# Side-chain swaps in a minibinder against a Bilophila chaperone

The target is a type III secretion system chaperone from Bilophila.

Target sequence: MELYDLFKETLESLSIDNSFITPDTLSVEISLEGKQPIIMEKMPDVDLIAFTGILCRYPDKETLYPLFELLLNVHAYGVATQGCFFAANSETSQIIFHSLVTSETMTPEQLAEIARNFSASFTLWHEAYRSGEIENMLPKNQDMDVPYTTSMIRA

Starting binder: MSDDRPFDPAELRAALRGPDSARAFARDRLGFDAVSVEILRDEDDVVSVRLEDAAGRAIRLTAEGDRLIIELIPPDGSNSAIIVARLR

Structure prediction before any mutation:
């Protein structure tokens, strides 16, 4: 199945109007069940589809590097993030939540299920970030200072 | 690097600034036969229009940077999408 047809049929499986998907389509921002928007896009020159959620813009410097360390700890080994990961995009000054999937053997129904799961996962992490509760999702034996506080991750 | 550019960004913005050219763009590139066009934004780097067909179906097109953003007005409570096409 060509990637263009995969995108169209995936949107149909998600009950989203696909009339305007064209071969020039690079990405689709999807809002499922009123949840946080996610971006599904074709990666250039490879058979990969990327899912992206924008967690936040960069906070000030004093907050930024502790936040990087926190998020790197959270997604270590992929257990807490279910194989998704945090990344920094310095060109846009954004911290993103991200997943990559192969398109080569993917069915539209499989891709739609991945999109639903990513949307749910990103919504959970986005709400944890906004509420200052990301550190509550760290493994129990994390060796960090006691004032590892929600005030350091509020942007 | 991709050199496929059906429109350069300034040409896309210019196409959407005129009601007749916006209707032609929607018909020829999107297959949307608009009967009315409303210019929502007309700024140096952003143009946005609302188009409505004879059946009352509406879309919003925004040309911003090297992107065309196509927004559908979803039914109440349904999943929705905003489609982005990059023009280079």
């Amino acid at each position: 199945m060509e990637l263009y047809d995969l995108f169209k049929e995936t949107l149909e499986s998600l009950s989203i109007d696909n009339s305007f998907i064209t071969p020039d389509t690079l990405s689709v921002e999807i809002s499922l069940e009123g949840k946080q928007p996610i971006i599904m896009e074709k990666m250039p020159d490879v058979d990969l589809i990327a899912f992206t959620g924008i967690l936040c813009r960069y906070p000030d410097k004093e907050t930024l590097y502790p936040l990087f360390e926190l998020l790197l700890n959270v997604h270590a080994y992929g257990v807490a993030t279910q194989g998704c990961f945090f990344a920094a995009n310095s060109e846009t000054s954004q911290i993103i939540f991200h997943s990559l999937v192969t398109s080569e053997t993917m069915t539209p129904e499989q891709l739609a299920e991945i999109a639903r799961n990513f949307s749910a996962s990103f919504t959970l992490w986005h709400e944890a970030y906004r509420s200052g509760e990301i550190e509550n999702m760290l493994p129990k034996n994390q060796d960090m200072d006691v004032p590892y506080t929600t005030s350091m991750i509020r942007a | 690097m991709s050199d496929d550019r059906p429109f350069d960004p300034a040409e896309l913005r210019a196409a959407l600034r005129g009601p007749d050219s916006a209707r032609a763009f929607a018909r020829d590139r999107l297959g949307f036969d608009a009967v009315s066009v409303e210019i929502l934004r007309d700024e140096d780097d952003v143009v946005s229009v609302r188009l409505e067909d004879a059946a009352g179906r509406a879309i919003r097109l925004t040309a911003e940077g090297d992107r065309l953003i196509i927004e559908l007005i979803p039914p109440d409570g349904s999943n929705s999408a905003i489609i982005v096409a990059r023009l280079r």

All structures and binding changes here are computational predictions, not experimental observations.

## Round 1: phenylalanine in place of Arg57, proline in place of Ile83

Following these swaps in the binder's third and fifth strands, the complex shows impaired predicted binding. Proline removes a backbone NH and usually suits strands poorly, but neither this variant nor the start docks convincingly, so no contact explains the drop.

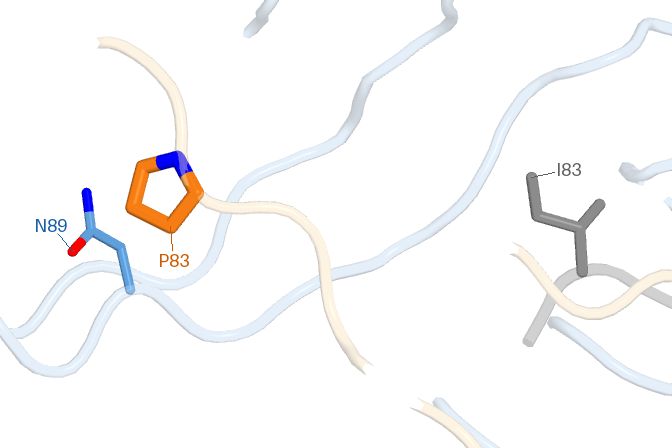
Proline in place of Ile83 near target Asn89, with the old side chain gray, the new one orange and the target blue. Dashes in these pictures mark polar contacts in a single prediction; the description keeps to bonds found in a majority of the models.

## Round 2: phenylalanine in place of Leu72, valine in place of Ile82

This pair compromises predicted affinity. It enlarges a side chain on strand 4 and trims one on strand 5, with no reliable placement on the target before or after.

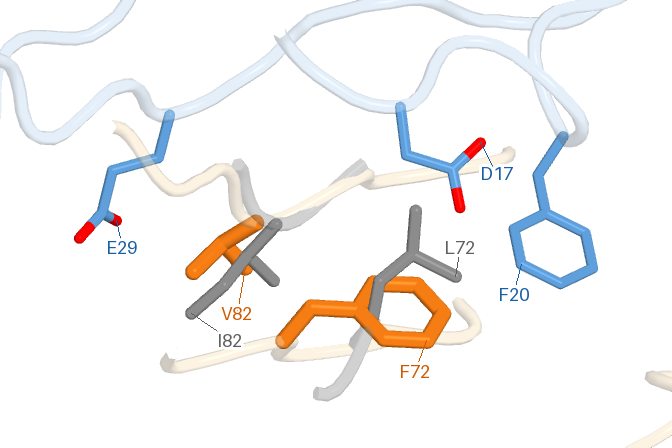
Phenylalanine at 72 and valine at 82, with target Asp17, Phe20 and Glu29.

## Round 3: leucine in place of Ser80, valine in place of Ile83

The modelled interaction loses strength against the working design, still the starting sequence. Both swaps lie on strand 5, and the binding mode remains too uncertain to interpret.

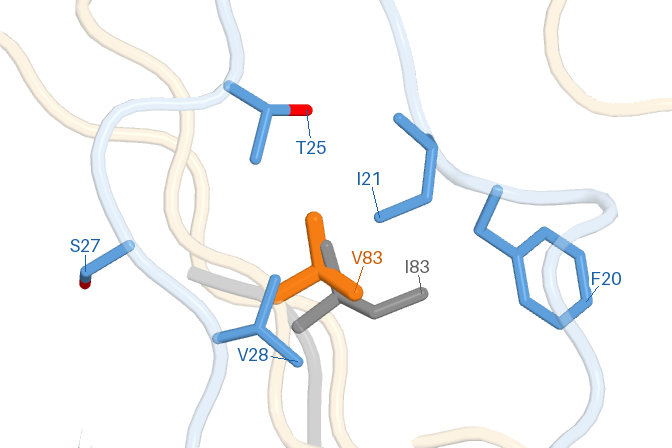
Valine in place of Ile83, with target Phe20, Ile21 and Val28.

## Round 4: tyrosine in place of Ile82

The computed verdict on Tyr82 is detrimental. An aromatic ring on strand 5 does not settle the binder onto the target, and there are no dependable contacts to compare.

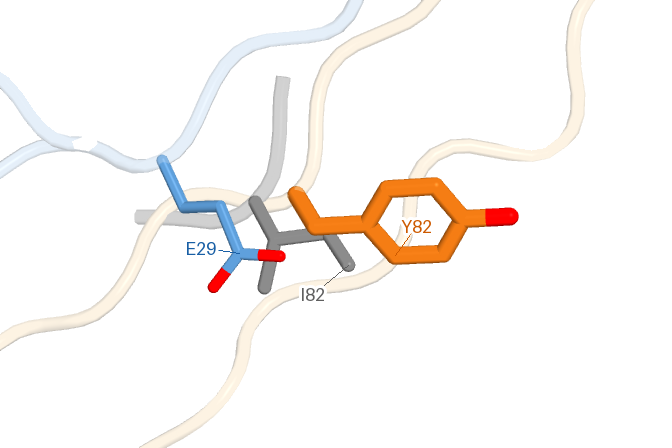
Tyrosine in place of Ile82, beside target Glu29.

## Round 5: proline in place of Ser2, arginine in place of Asp4

Carrying Pro2 and Arg4, the binder is expected to attach more firmly, and both swaps enter the working design. It now has a credible pose, in which Arg4 hydrogen-bonds to target Tyr4 and Pro2 makes no lasting contact. Replacing a negative charge in this N-terminal loop may suit the acidic target, though the two swaps cannot be separated.

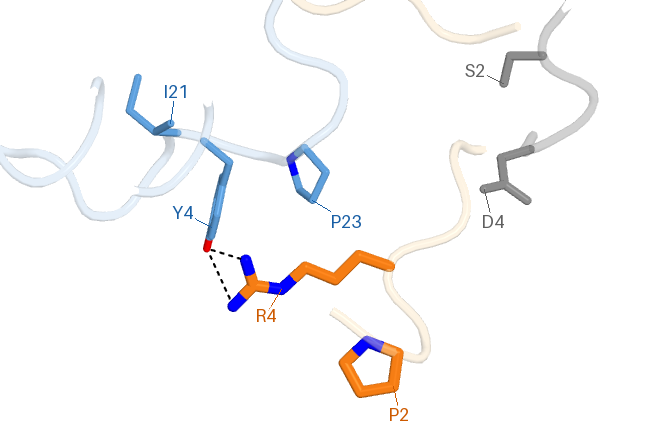
Proline at 2 and arginine at 4, with target Tyr4, Ile21 and Pro23.

## Round 6: valine in place of Asn79

Following this swap, predicted binding is impaired and the pose becomes uncertain. Asn79, in the loop before strand 5, hydrogen-bonds to the backbone of target Leu14 and Glu33 and rests against target Ile16 and Leu32. Valine's side chain cannot form those bonds, which probably explains the loss.

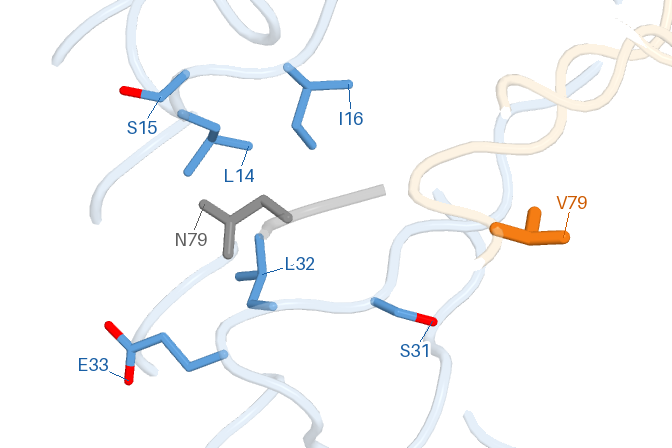
Valine in place of Asn79, with target Leu14, Ile16, Leu32 and Glu33.

## Round 7: leucine in place of Ile70, tyrosine in place of Asn79

These swaps lower predicted affinity and leave no trustworthy pose. Ile70, on strand 4, lies against target Phe20, and leucine changes its branching. Tyrosine replaces the compact amide at 79 with a large ring. Either could be responsible.

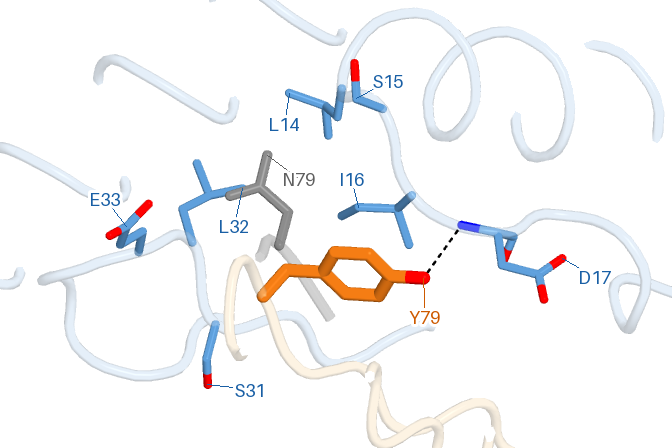
Tyrosine in place of Asn79, with target Leu14, Ile16 and Glu33.

## Round 8: methionine in place of Leu30, glutamine in place of Asn79

The modelled interaction is weaker than the working design's, and docking is again unresolved. Leu30, in helix 2, also contacts target Phe20. Glutamine keeps the amide at 79 but may reach too far for the target backbone, although the more flexible Met30 could share the blame.

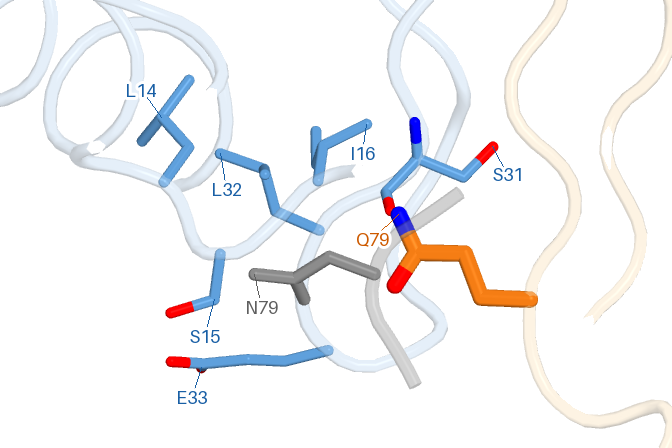
Glutamine in place of Asn79, with target Leu14, Leu32 and Glu33.

## Round 9: proline in place of Arg4

The computed verdict on Pro4 is inconsequential, and Arg4 stays. The hydrogen bond to target Tyr4 disappears, and proline only grazes target Asp24. Neither that bond nor the positive charge seems necessary, so round 5's gain may owe more to losing Asp4 or adding Pro2.

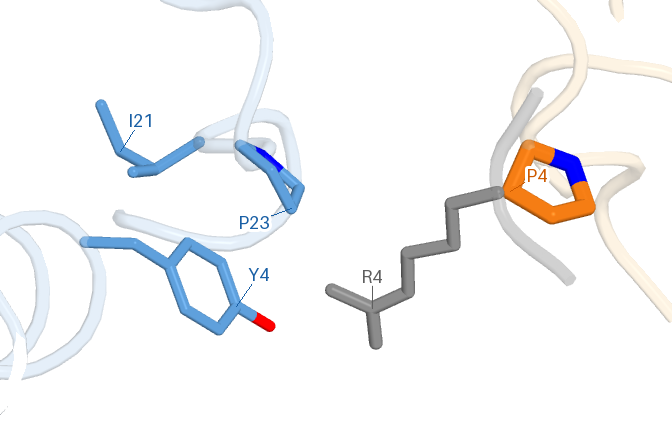
Proline in place of Arg4, with target Tyr4, Ile21 and Pro23.

## Round 10: histidine in place of Arg57, phenylalanine in place of Ala81

Carrying both swaps, the binder is expected to attach far less firmly, with no clear pose. Arg57 forms a salt bridge with target Asp17 that the shorter, mostly neutral histidine is unlikely to keep. Ala81, on strand 5, lightly brushes target Ile16, Val28 and Glu29, where a phenyl ring may not fit.

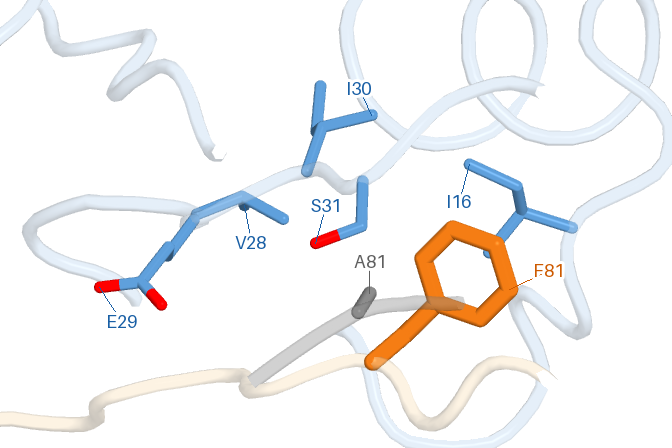
Phenylalanine in place of Ala81, with target Ile16, Val28 and Glu29.

## Round 11: phenylalanine in place of Pro6, methionine in place of Ile82

Following these swaps, predicted binding is impaired and placement becomes unreliable. Loop residue Pro6 only skims target Asp24, whereas Ile82 lies against target Glu29 and pairs with it backbone to backbone. Methionine may support that strand pairing less well than beta-branched isoleucine, but its effect is not isolated.

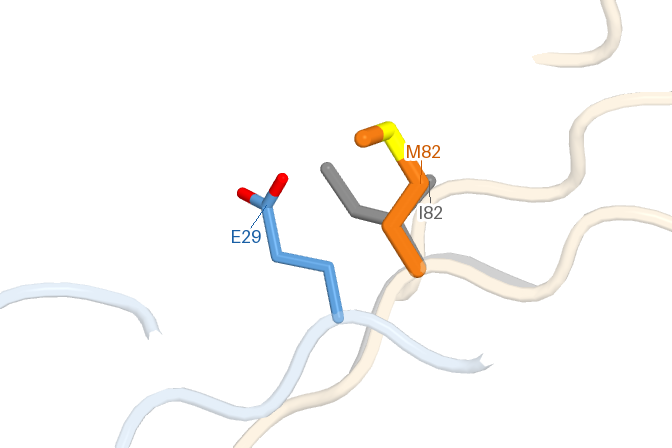
Methionine in place of Ile82, beside target Glu29.

## Round 12: isoleucine in place of Ala85

This swap greatly boosts predicted affinity and joins the working design. Both side chains sit against target Asp24, so no new partner accounts for the gain. Isoleucine plausibly buries more surface and, being beta-branched, steadies strand 5.

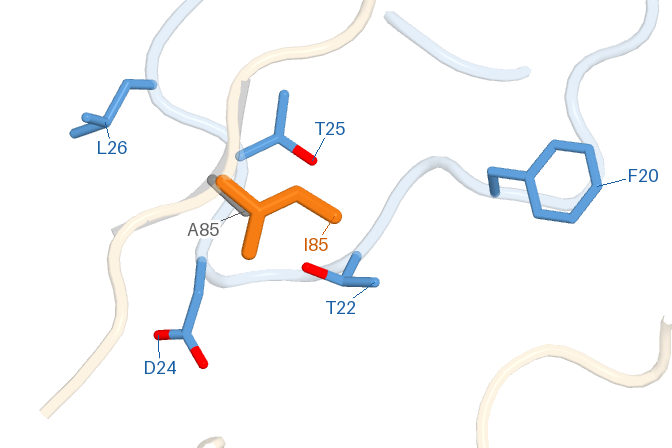
Isoleucine in place of Ala85, with target Phe20, Thr22 and Asp24.

## Round 13: glutamine in place of Leu72, lysine in place of Arg86

The modelled interaction loses a great deal of strength against the working design. Gln72 keeps leucine's contacts with target Asp17 and Phe20 and even adds a hydrogen bond to the Asp17 backbone. Lys86, on strand 5, preserves arginine's backbone bond to target Asp24 and its contact with target Leu26. Burying a polar amide beside Phe20 may be costly, though lysine could contribute too.

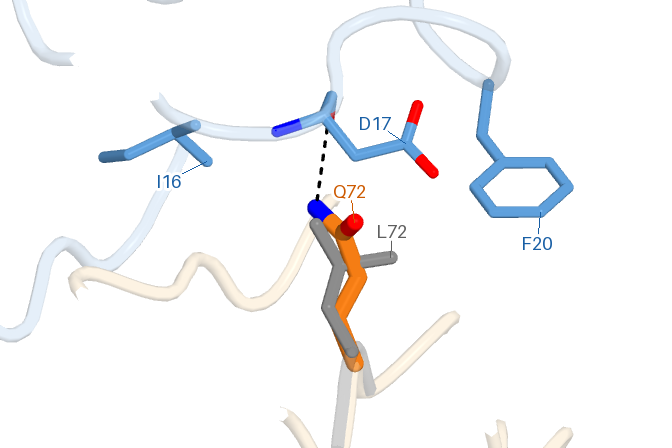
Glutamine in place of Leu72, with target Ile16, Asp17 and Phe20.

## Round 14: valine in place of Leu12, arginine in place of Val46

The computed verdict on this pair is beneficial, and both are carried forward. Neither position, in helix 1 and strand 2 respectively, holds a steady contact with the target before or after. Elsewhere, binder Arg88 gains a salt bridge to target Asp24, suggesting an indirect effect through the fold or overall charge.

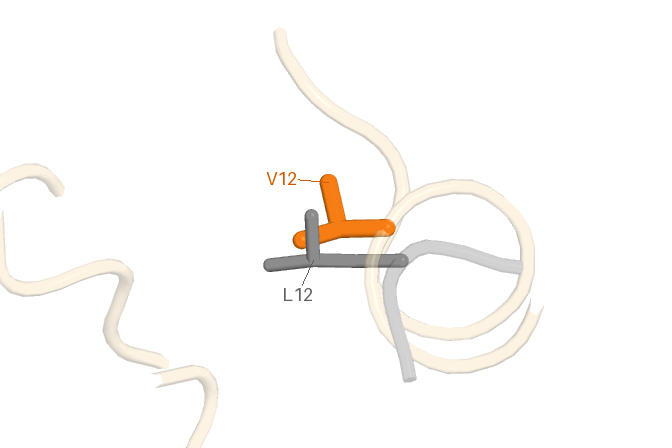
Valine in place of Leu12, with no target residue close enough to draw.

## Round 15: glycine in place of Arg57

Carrying Gly57, the binder is expected to attach about as firmly, and the working design keeps Arg57. The salt bridge to target Asp17 vanishes with nothing replacing it, so it apparently adds little. That makes Phe81 the likelier culprit in round 10, without clearing histidine.

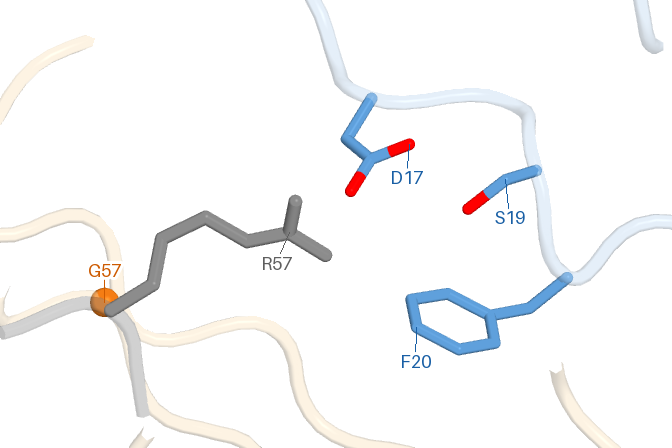
Glycine in place of Arg57, with target Asp17, Ser19 and Phe20.

## Round 16: phenylalanine in place of Leu72

Following this swap, now made alone, predicted binding is severely impaired. The ring still meets target Asp17 and Phe20, but binder Ile83 picks up target Val28 while binder Arg67 loses target Leu26. That shift suggests phenylalanine is too bulky or rigid here, despite being hydrophobic.

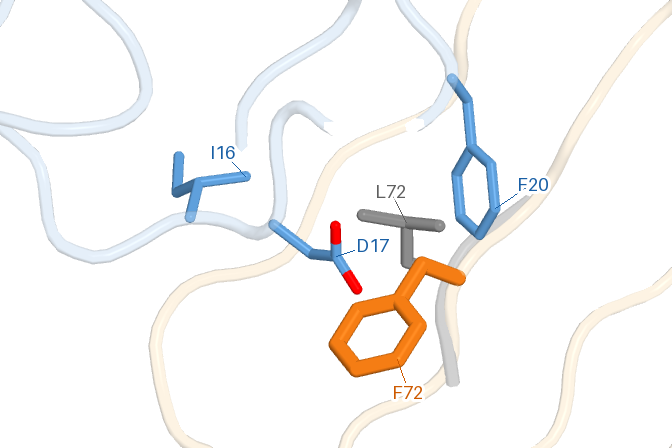
Phenylalanine in place of Leu72, with target Ile16, Asp17 and Phe20.

## Round 17: asparagine in place of Arg4, methionine in place of Arg86

These swaps compromise predicted affinity. Arg4, which by now hydrogen-bonds to the backbone of target Ser19, gives way to an asparagine with no stable contact. Met86 retains the contacts with target Asp24 and Leu26, and binder Ile83 gains target Val28. Losing two positive charges against an acidic target may matter, though round 9 tolerated losing Arg4.

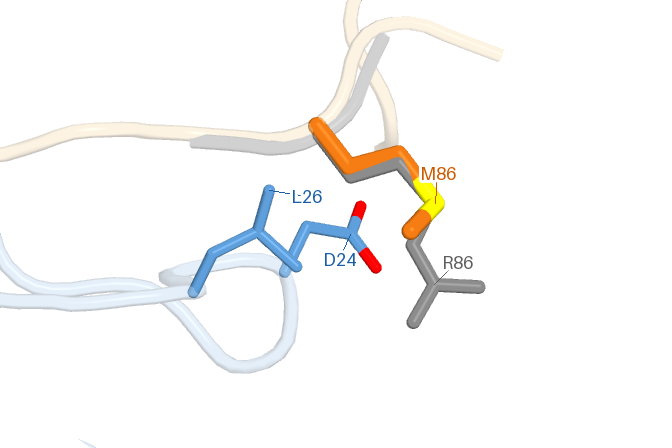
Methionine in place of Arg86, with target Asp24 and Leu26.

## Round 18: aspartate in place of Asn79, tryptophan in place of Ile83

The modelled interaction is far weaker than the working design's and has no convincing pose. Aspartate lacks the side-chain NH₂ that lets Asn79 donate hydrogen bonds to the target backbone. Tryptophan may overfill the space where Ile83 meets target Phe20 and Ile21. Either could cause the loss.

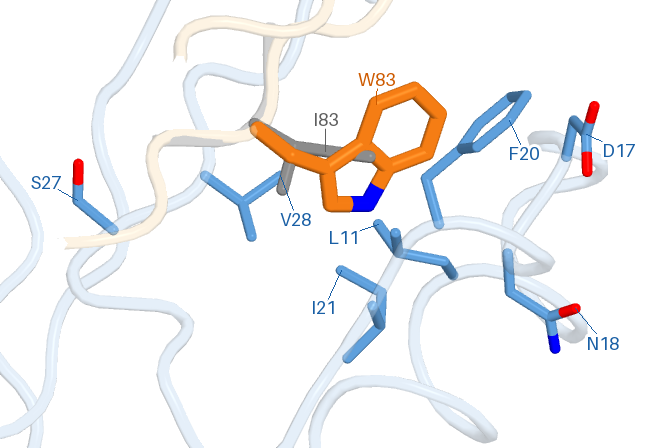
Tryptophan in place of Ile83, with target Phe20, Ile21 and Val28.

## The final design and what the target wants

The best design comes from round 14 and carries Pro2, Arg4, Val12, Arg46 and Ile85. It is predicted to bind far better than the start, with a confidently modelled interface.

Final binder: MPDRRPFDPAEVRAALRGPDSARAFARDRLGFDAVSVEILRDEDDRVSVRLEDAAGRAIRLTAEGDRLIIELIPPDGSNSAIIVIRLR

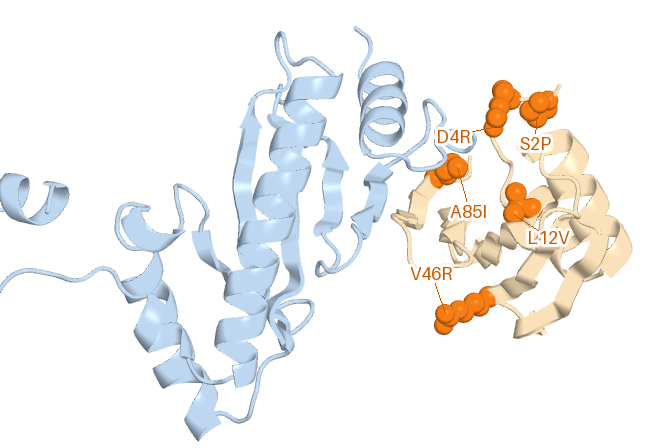
The final complex, with the target pale blue, the binder pale orange and side chains that differ from the start as orange spheres.

The predictions favor a binder strand that pairs with the target's own. Binder Ser80, Ile82, Val84 and Arg86 make backbone hydrogen bonds to target Ser31, Glu29, Leu26/Ser27 and Asp24, respectively. Isoleucine at 85 gives the clearest single gain, while asparagine at 79 ties the preceding loop to the target backbone and outperforms every variant that replaces it.

The other anchor is target Phe20, surrounded by binder Leu30, Phe32, Ile59, Ile70, Leu72 and Ile83. The models favor well-fitted hydrophobic side chains here, especially leucine over phenylalanine at 72. A polar residue at 72 and large rings at 81 or 83 also look best avoided, though they appear only in paired swaps.

Charge is less decisive. Arg86 and Arg88 near target Asp24 seem worth keeping, but Arg4 and Arg57 can each be replaced with little predicted cost.